Substitutions in a minibinder against a bacterial response regulator

The target is a two-component system response regulator from a Deltaproteobacteria bacterium: MKRNILVVDDEKTFQFSAQIALRRAGYRTEAAGDGEEALGKILDSDARDDPFDLLVLDIRMPRMSGVELIDELIRRGKFIPTIVISSFLDRGLIRELESKGCSTILEKPFPPQELVGTIEDTLSKLATSTAQED

The starting binder has 86 residues: ELKELYERIKIIRDMMKAGADLEVLEKYLKYFAEYALSFDVSEEVRELAEVYLKEADKGISSLSLYWVIEVMYEVLEEEEEEEEKQ

Predicted structure:
């Protein structure tokens, strides 16, 4: 079963570009334009017993921010590996994200190969950890 | 036509790598997208071209612009290579 990636970003052009790049890298993908849409898709995927394996999450979105989405997932007890992307990072934001368990952060701009590589690394670490605990 | 699309997007990508102005890249990508849609292109090429044309008038970030160019280049490069194998 191909790993399933949710891309959360308010720019449609980025959503489509990222989905194509990830599909060509062998992933299934869906996209959401804000935190509420993303939450809905996450809940639906869980209800289908086909949860997302990873989120690619833009922290700055106009309606429900990426931080608000992370907070809501934590409140619901949902733990999804997340790569945060942002066009502007400062120490305050980085510390906030780290305190919420989100330590994988890509600062824009970055090429598609870097996102794909980061996803592969993140998922590889999870697979290794799961196998060791078995 | 696939080879010409590939060559055109490669030129745009080369301009991007050389540091061309965002406005110049936007204009060339618009012409490219309109040209590509005049052919029976693959679903991926069609999706990228259509979303770019729809969203560009609203303004897109430099990241989104660079990603459309780079991903379009990768798609067309692979499709052109597959056609050459035929």
């Amino acid at each position: 079963m191909k790993r399933n990636i949710l891309v959360v970003d308010d720019e449609k052009t980025f959503q489509f570009s990222a989905q194509i790049a990830l599909r060509r890298a062998g992933y299934r993908t869906e996209a959401a334009g804000d935190g509420e849409e993303a939450l809905g898709k996450i809940l639906d995927s869980d209800a289908r017993d086909d949860p997302f394996d990873l989120l690619v999450l833009d922290i700055r979105m106009p309606r429900m921010s990426g931080v608000e989405l992370i907070d809501e997932l934590i409140r619901r007890g949902k733990f999804i590996p997340t790569i945060v992307i942002s066009s502007f990072l400062d120490r305050g934001l980085i510390r906030e994200l780290e305190s919420k368990g989100c330590s994988t952060i890509l600062e824009k701009p970055f090429p598609p190969q870097e996102l794909v590589g980061t996803i592969e690394d993140t998922l590889s670490k999870l697979a290794t950890s799961t196998a060791q605990e078995d | 036509e696939l080879k010409e699309l590939y060559e055109r997007i490669k030129i745009i990508r080369d301009m991007m790598k050389a540091g061309a102005d965002l406005e110049v890249l936007e204009k060339y990508l618009k012409y490219f997208a309109e040209y590509a849609l005049s052919f029976d292109v693959s679903e991926e090429v069609r999706e990228l071209a259509e979303v770019y044309l729809k969203e560009a008038d609203k303004g897109i970030s430099s990241l989104s612009l660079y990603w459309v160019i780079e991903v379009m280049y990768e798609v067309l490069e692979e499709e052109e290579e597959e056609e050459e194998k035929q």

The site centers on a mostly nonpolar patch around target F14, S17, I20 and P109 to P112, bordered by the target's charged E11, K12, R23 and R24. The binder meets it with helices 3 and 4 and their connecting loop. All structures and changes in binding here come from calculation, not experiment. Each trial modifies the baseline, the best design so far, and residues belong to the binder unless marked as the target's.

Trial 1. What does S64A+W67F, in helix 4, do to the starting design?

Result: Predicted binding is improved, and both substitutions enter the baseline. A64 trades hydrogen bonds to target E11 and T13 for packing against those residues and target F14. F67 keeps tryptophan's nonpolar contacts but loses its hydrogen bond to the target F110 backbone. Close packing may matter more here than these bonds, though neither substitution is tested alone.

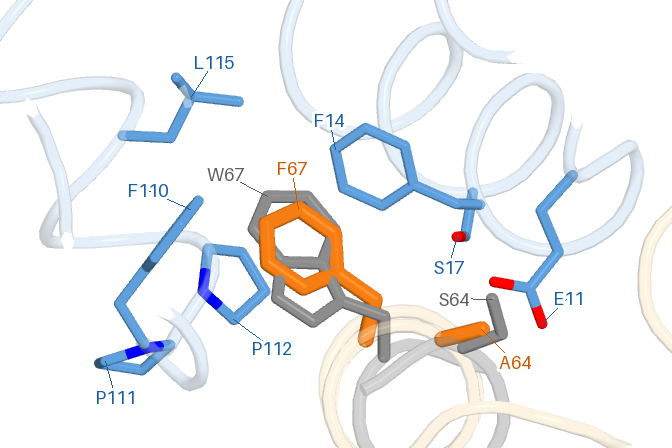
S64A+W67F, with old side chains gray, new ones orange and target residues, including E11, F14 and F110, blue. The close-ups each come from a single predicted structure, whose polar contacts are dashed; some don't hold up in repeat predictions, and the text doesn't count them.

Trial 2. How does F67S+V68S, placing serines in helix 4, fare?

Result: It scores far below the baseline. S67 hydrogen-bonds to target S17 but gives up the ring's broad contact with target F14, A18 and F110 to P112. S68 only grazes target T13, which valine rests against. The lost ring is the likelier cause.

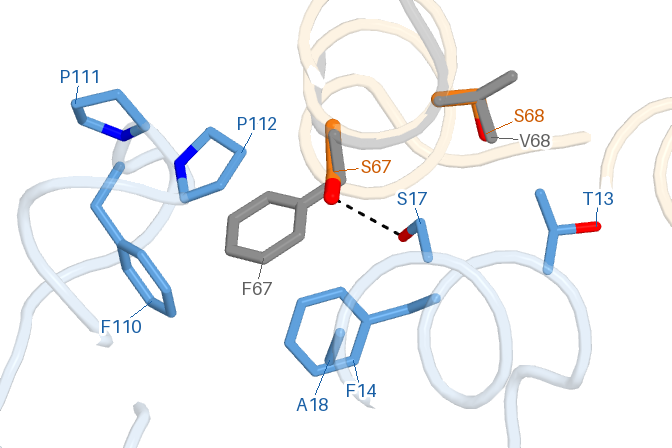
F67S+V68S beside target T13, F14, S17 and F110.

Trial 3. What happens with V68S+V75E, both in helix 4?

Result: Predicted binding is essentially unchanged, and the baseline stays. S68 again loosens contact with target T13. E75 and E74 gain salt bridges to target R24 while E44 loses its own, so the changes may offset each other. Tolerance of S68 here points to F67S as the main problem in trial 2.

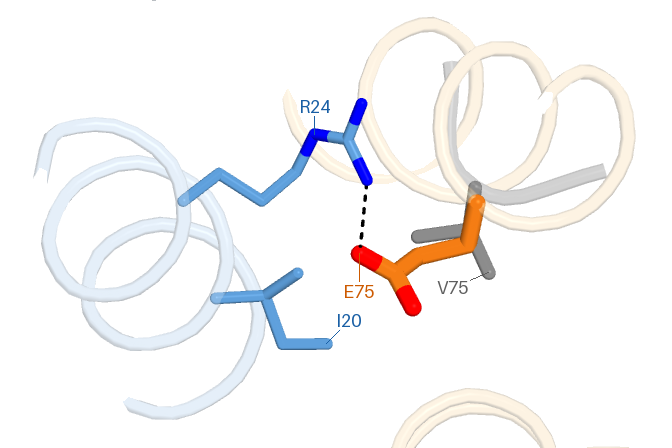
V75E with target I20 and R24.

Trial 4. Does V51T+V68L, spanning helices 3 and 4, help or hurt?

Result: The calculation disfavors it. T51 keeps valine's contacts with target K12 and F16 but loses target T13, which position 68 still touches as leucine. A hydroxyl may suit position 51 less than a methyl, or leucine may fit poorly at 68.

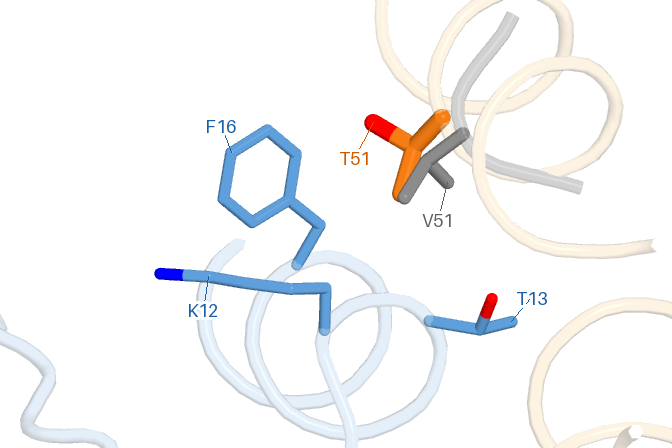
V51T with target K12, T13 and F16.

Trial 5. What follows from L48M+I60Y+F67W+V75A, across both helices and the loop?

Result: The design scores level with the baseline and is set aside. M48 adds contact with target F16, Y60 reaches target T13, and W67 regains its hydrogen bond to target F110. Meanwhile A75 hardly reaches target R24, and V51 and V68 lose target T13. Gains and losses plausibly cancel.

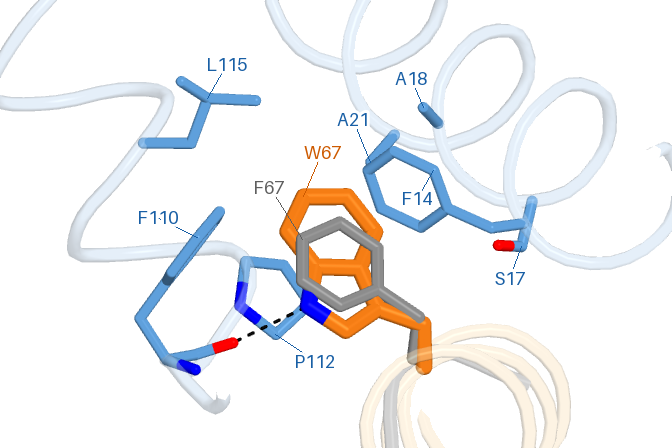
F67W among target F14, S17, F110 and P112.

Trial 6. How does G59K+S61N+S62Y+E74Y, in the loop and helix 4, compare?

Result: Predicted binding is sharply reduced. N61 loses serine's side-chain and backbone hydrogen bonds with target E11. Y74 leans on target Q113 instead of hydrogen-bonding to it and to target R24. Positions 59 and 62 remain marginal to the interface, so the lost bonds are a plausible cause, although replacing glycine could also strain the loop.

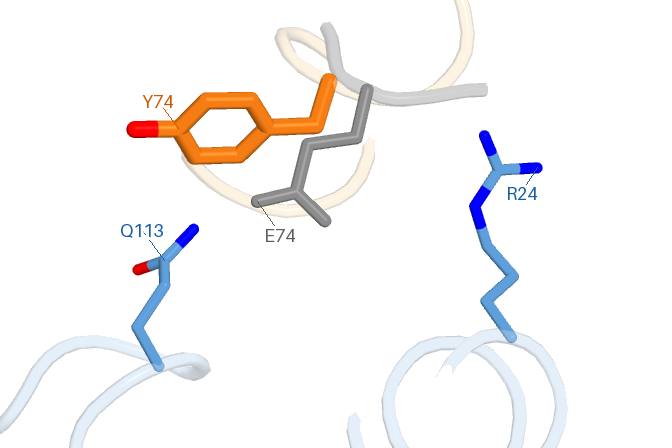
E74Y with target R24 and Q113.

Trial 7. What is the effect of A64R+E78K, adding positive charge to helix 4?

Result: It is strongly disfavored by the calculation. R64 forms salt bridges with target D9, D10, E11 and D58, but lies near the like charge of target K108. S61 loses a hydrogen bond to target E11, L63 loses target F14 and F110, and K78 gives up the salt bridge to target R24. Arginine in alanine's place probably disrupts more than its salt bridges repay.

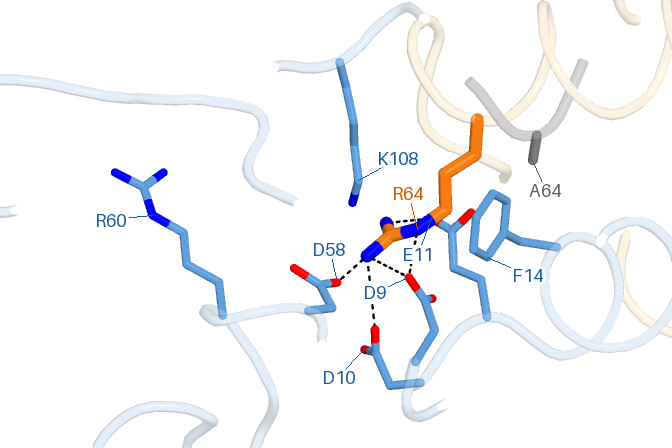
A64R among target D9, D10, E11, D58 and K108.

Trial 8. What does L63F, near the start of helix 4, do alone?

Result: It scores above the baseline and is carried forward. F63 touches the same target residues as leucine: F14, K108, P109 and F110. Nearby, V68 gains target S17 and A64 loses target F14. The gain belongs to this substitution, probably because a broad, flat ring covers the aromatic and proline surface more fully.

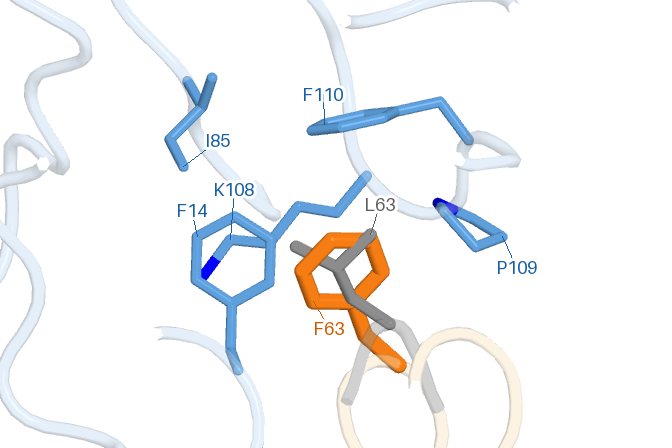
L63F with target F14, K108, P109 and F110.

Trial 9. Where does F67M+V71L+E74L+E78Y, along helix 4, land?

Result: It falls far below the baseline in the calculation. M67 loses the ring's contact with target A18, while L71 adds target A21. L74 forfeits the hydrogen bond to target Q113, Y78 the salt bridge to target R24, and V68 leaves target T13 and S17. The helix may sit less snugly, but no single substitution can be blamed.

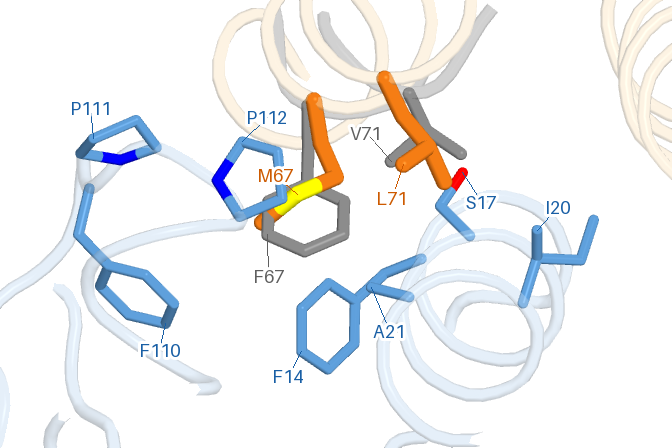
F67M+V71L with target F14, S17, A21 and P112.

Trial 10. What comes of E47R+A56K+V68H+E74D, divided between the helices?

Result: Predicted binding holds about steady, so the baseline stands. R47 exchanges a salt bridge with target R23 for contact with target F16, and position 56 stays off the interface. H68 keeps target T13 and S17, while D74 retains the hydrogen bond to target Q113 but loses target P112. The salt bridge from position 47 appears dispensable in this combination.

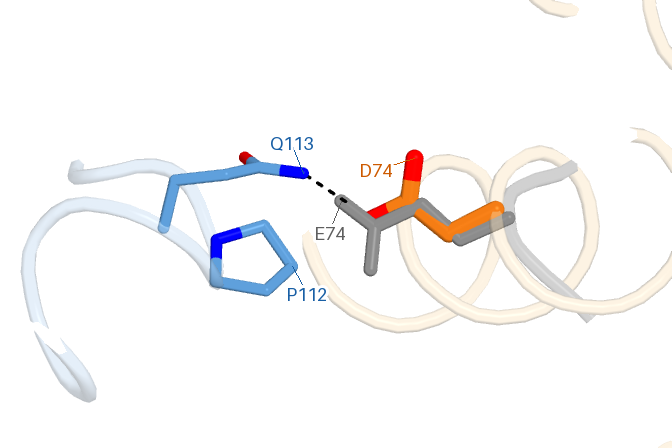
E74D with target P112 and Q113.

Trial 11. How does E43D+E44D+V68I+E74N, again in both helices, perform?

Result: The calculation favors it, and all four substitutions join the baseline. Position 43 has no lasting target contact before or after. The shorter D44 keeps its salt bridge to target R24, I68 covers target T13 and S17 as valine does, and N74 loses the hydrogen bond to target Q113. Isoleucine may fill its space better, but the contacts do not explain the gain.

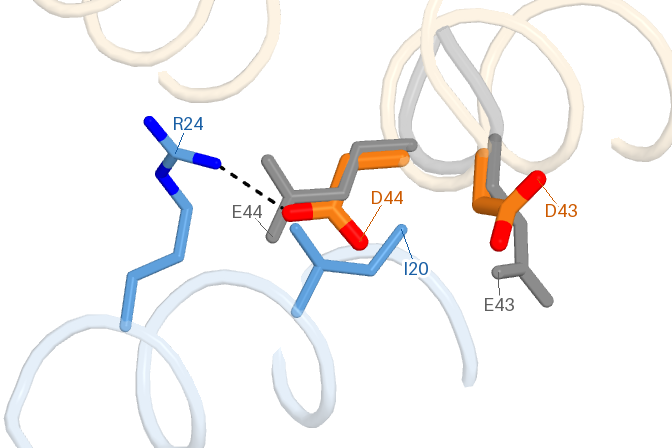
E43D+E44D with target I20 and R24.

Trial 12. What does L48T+E78L, in helices 3 and 4 respectively, change?

Result: Predicted binding is reduced. Leucine at 48 lies against target S17 and I20, whereas the smaller, more polar threonine only brushes the latter. L78 cannot form glutamate's salt bridge to target R24. Either loss could contribute.

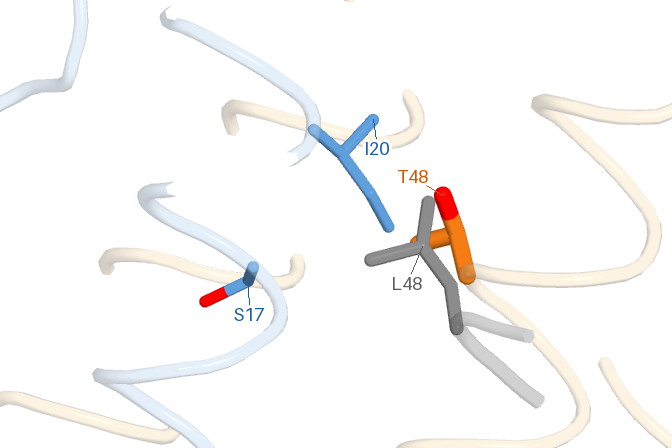
L48T with target S17 and I20.

Trial 13. How does the more hydrophobic set E47V+E70F+V71L+V75Y fare?

Result: It scores far below the baseline. In helix 3, V47 loses target F16 and the salt bridge to target R23. In helix 4, F70 still meets target P112, L71 adds target A21 and Y75 adds target I20. However, V51 loses target K12 and I68 loses target T13, suggesting that the extra bulk shifts the binder. V71L also appears in trial 9, making it suspect, though it is never isolated.

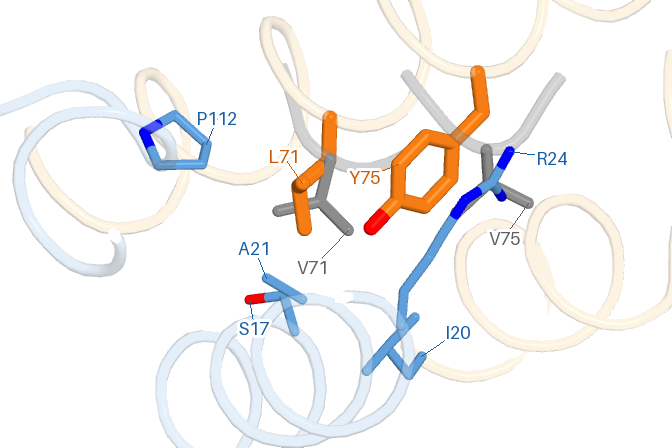
V71L+V75Y with target I20, A21, R24 and P112.

Trial 14. What happens with D44L+F63W, at opposite ends of the interface?

Result: Predicted binding is greatly reduced. L44 touches target I20 and R24 but cannot pair with the arginine's charge. W63 keeps target F14, K108 and P109 while losing target F110. The larger ring may fit poorly, the lost salt bridge may matter here, or both.

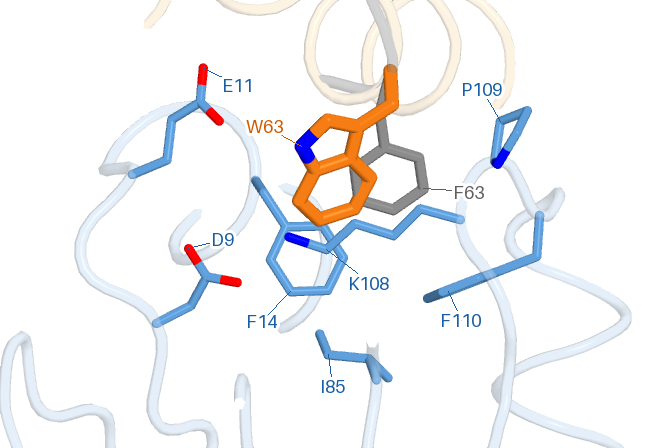
F63W among target F14, K108, P109 and F110.

Trial 15. What does the charge reversal E78K, in helix 4, do by itself?

Result: Predicted binding is about the same, and E78 stays. Lysine loses the salt bridge to target R24 at little cost, perhaps because D44 and E79 also pair with that arginine. This suggests that A64R drives the drop in trial 7, and casts suspicion on L48T in trial 12.

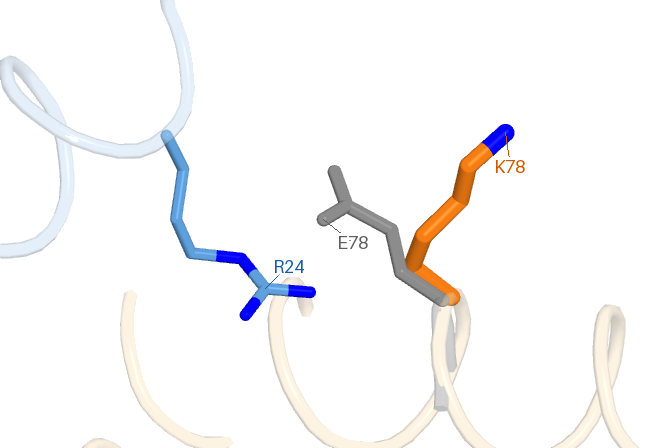
E78K with target R24.

Trial 16. What is the effect of E78I+E79I, replacing adjacent acids in helix 4?

Result: The pair is disfavored by the calculation. Both positions lose their salt bridges to target R24, and neither isoleucine packs appreciably against the target. Given trial 15, losing one acid seems tolerable and losing both costly, although isoleucine itself may be unsuitable here.

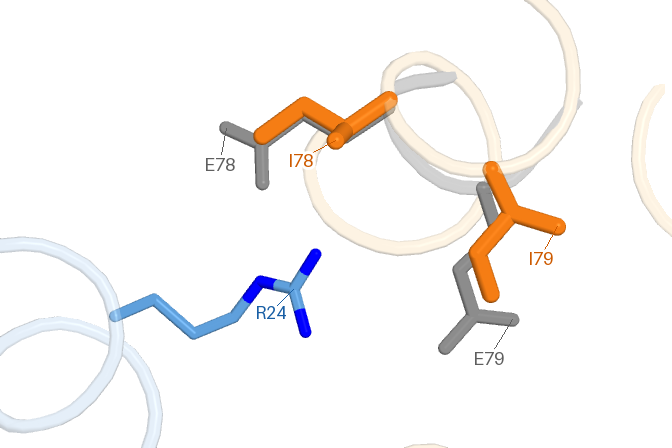
E78I+E79I with target R24.

The best design is the baseline from trial 11, carrying E43D+E44D+L63F+S64A+W67F+V68I+E74N, with predicted binding greatly improved over the start: ELKELYERIKIIRDMMKAGADLEVLEKYLKYFAEYALSFDVSDDVRELAEVYLKEADKGISSFALYFIIEVMYNVLEEEEEEEEKQ

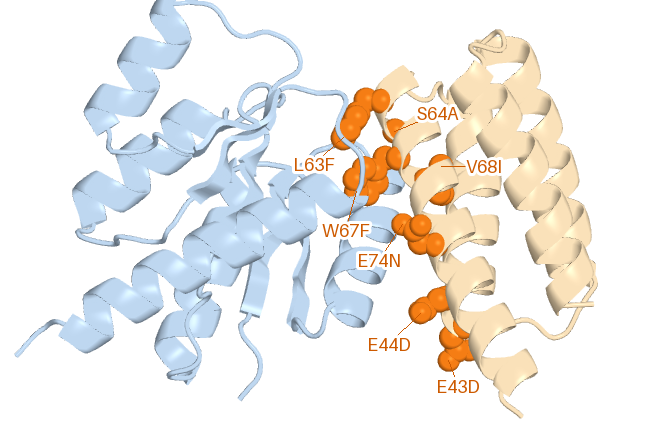
The final complex, with the target pale blue, the binder pale orange and side chains that differ from the start as orange spheres.

Against this target, the predictions favor a closely fitted nonpolar core on helix 4: phenylalanines at 63 and 67 against target F14 and the loop around target F110, a small residue at 64, and valine at 71. Tryptophan at 67 appears tolerable, and position 68 accepts varied side chains, with isoleucine in the best design. Around the core, they favor nonpolar L48 and V51 on helix 3, S61 hydrogen-bonding to target E11, and acids at 44, 78 and 79 near target R24, of which E78 can be spared.

The predictions disfavor designs that remove the ring at 67, put arginine at 64 or tryptophan at 63, rework the loop, or replace edge acids with bulky nonpolar groups. Most of these warnings come from combined substitutions, so the share of each position remains an inference.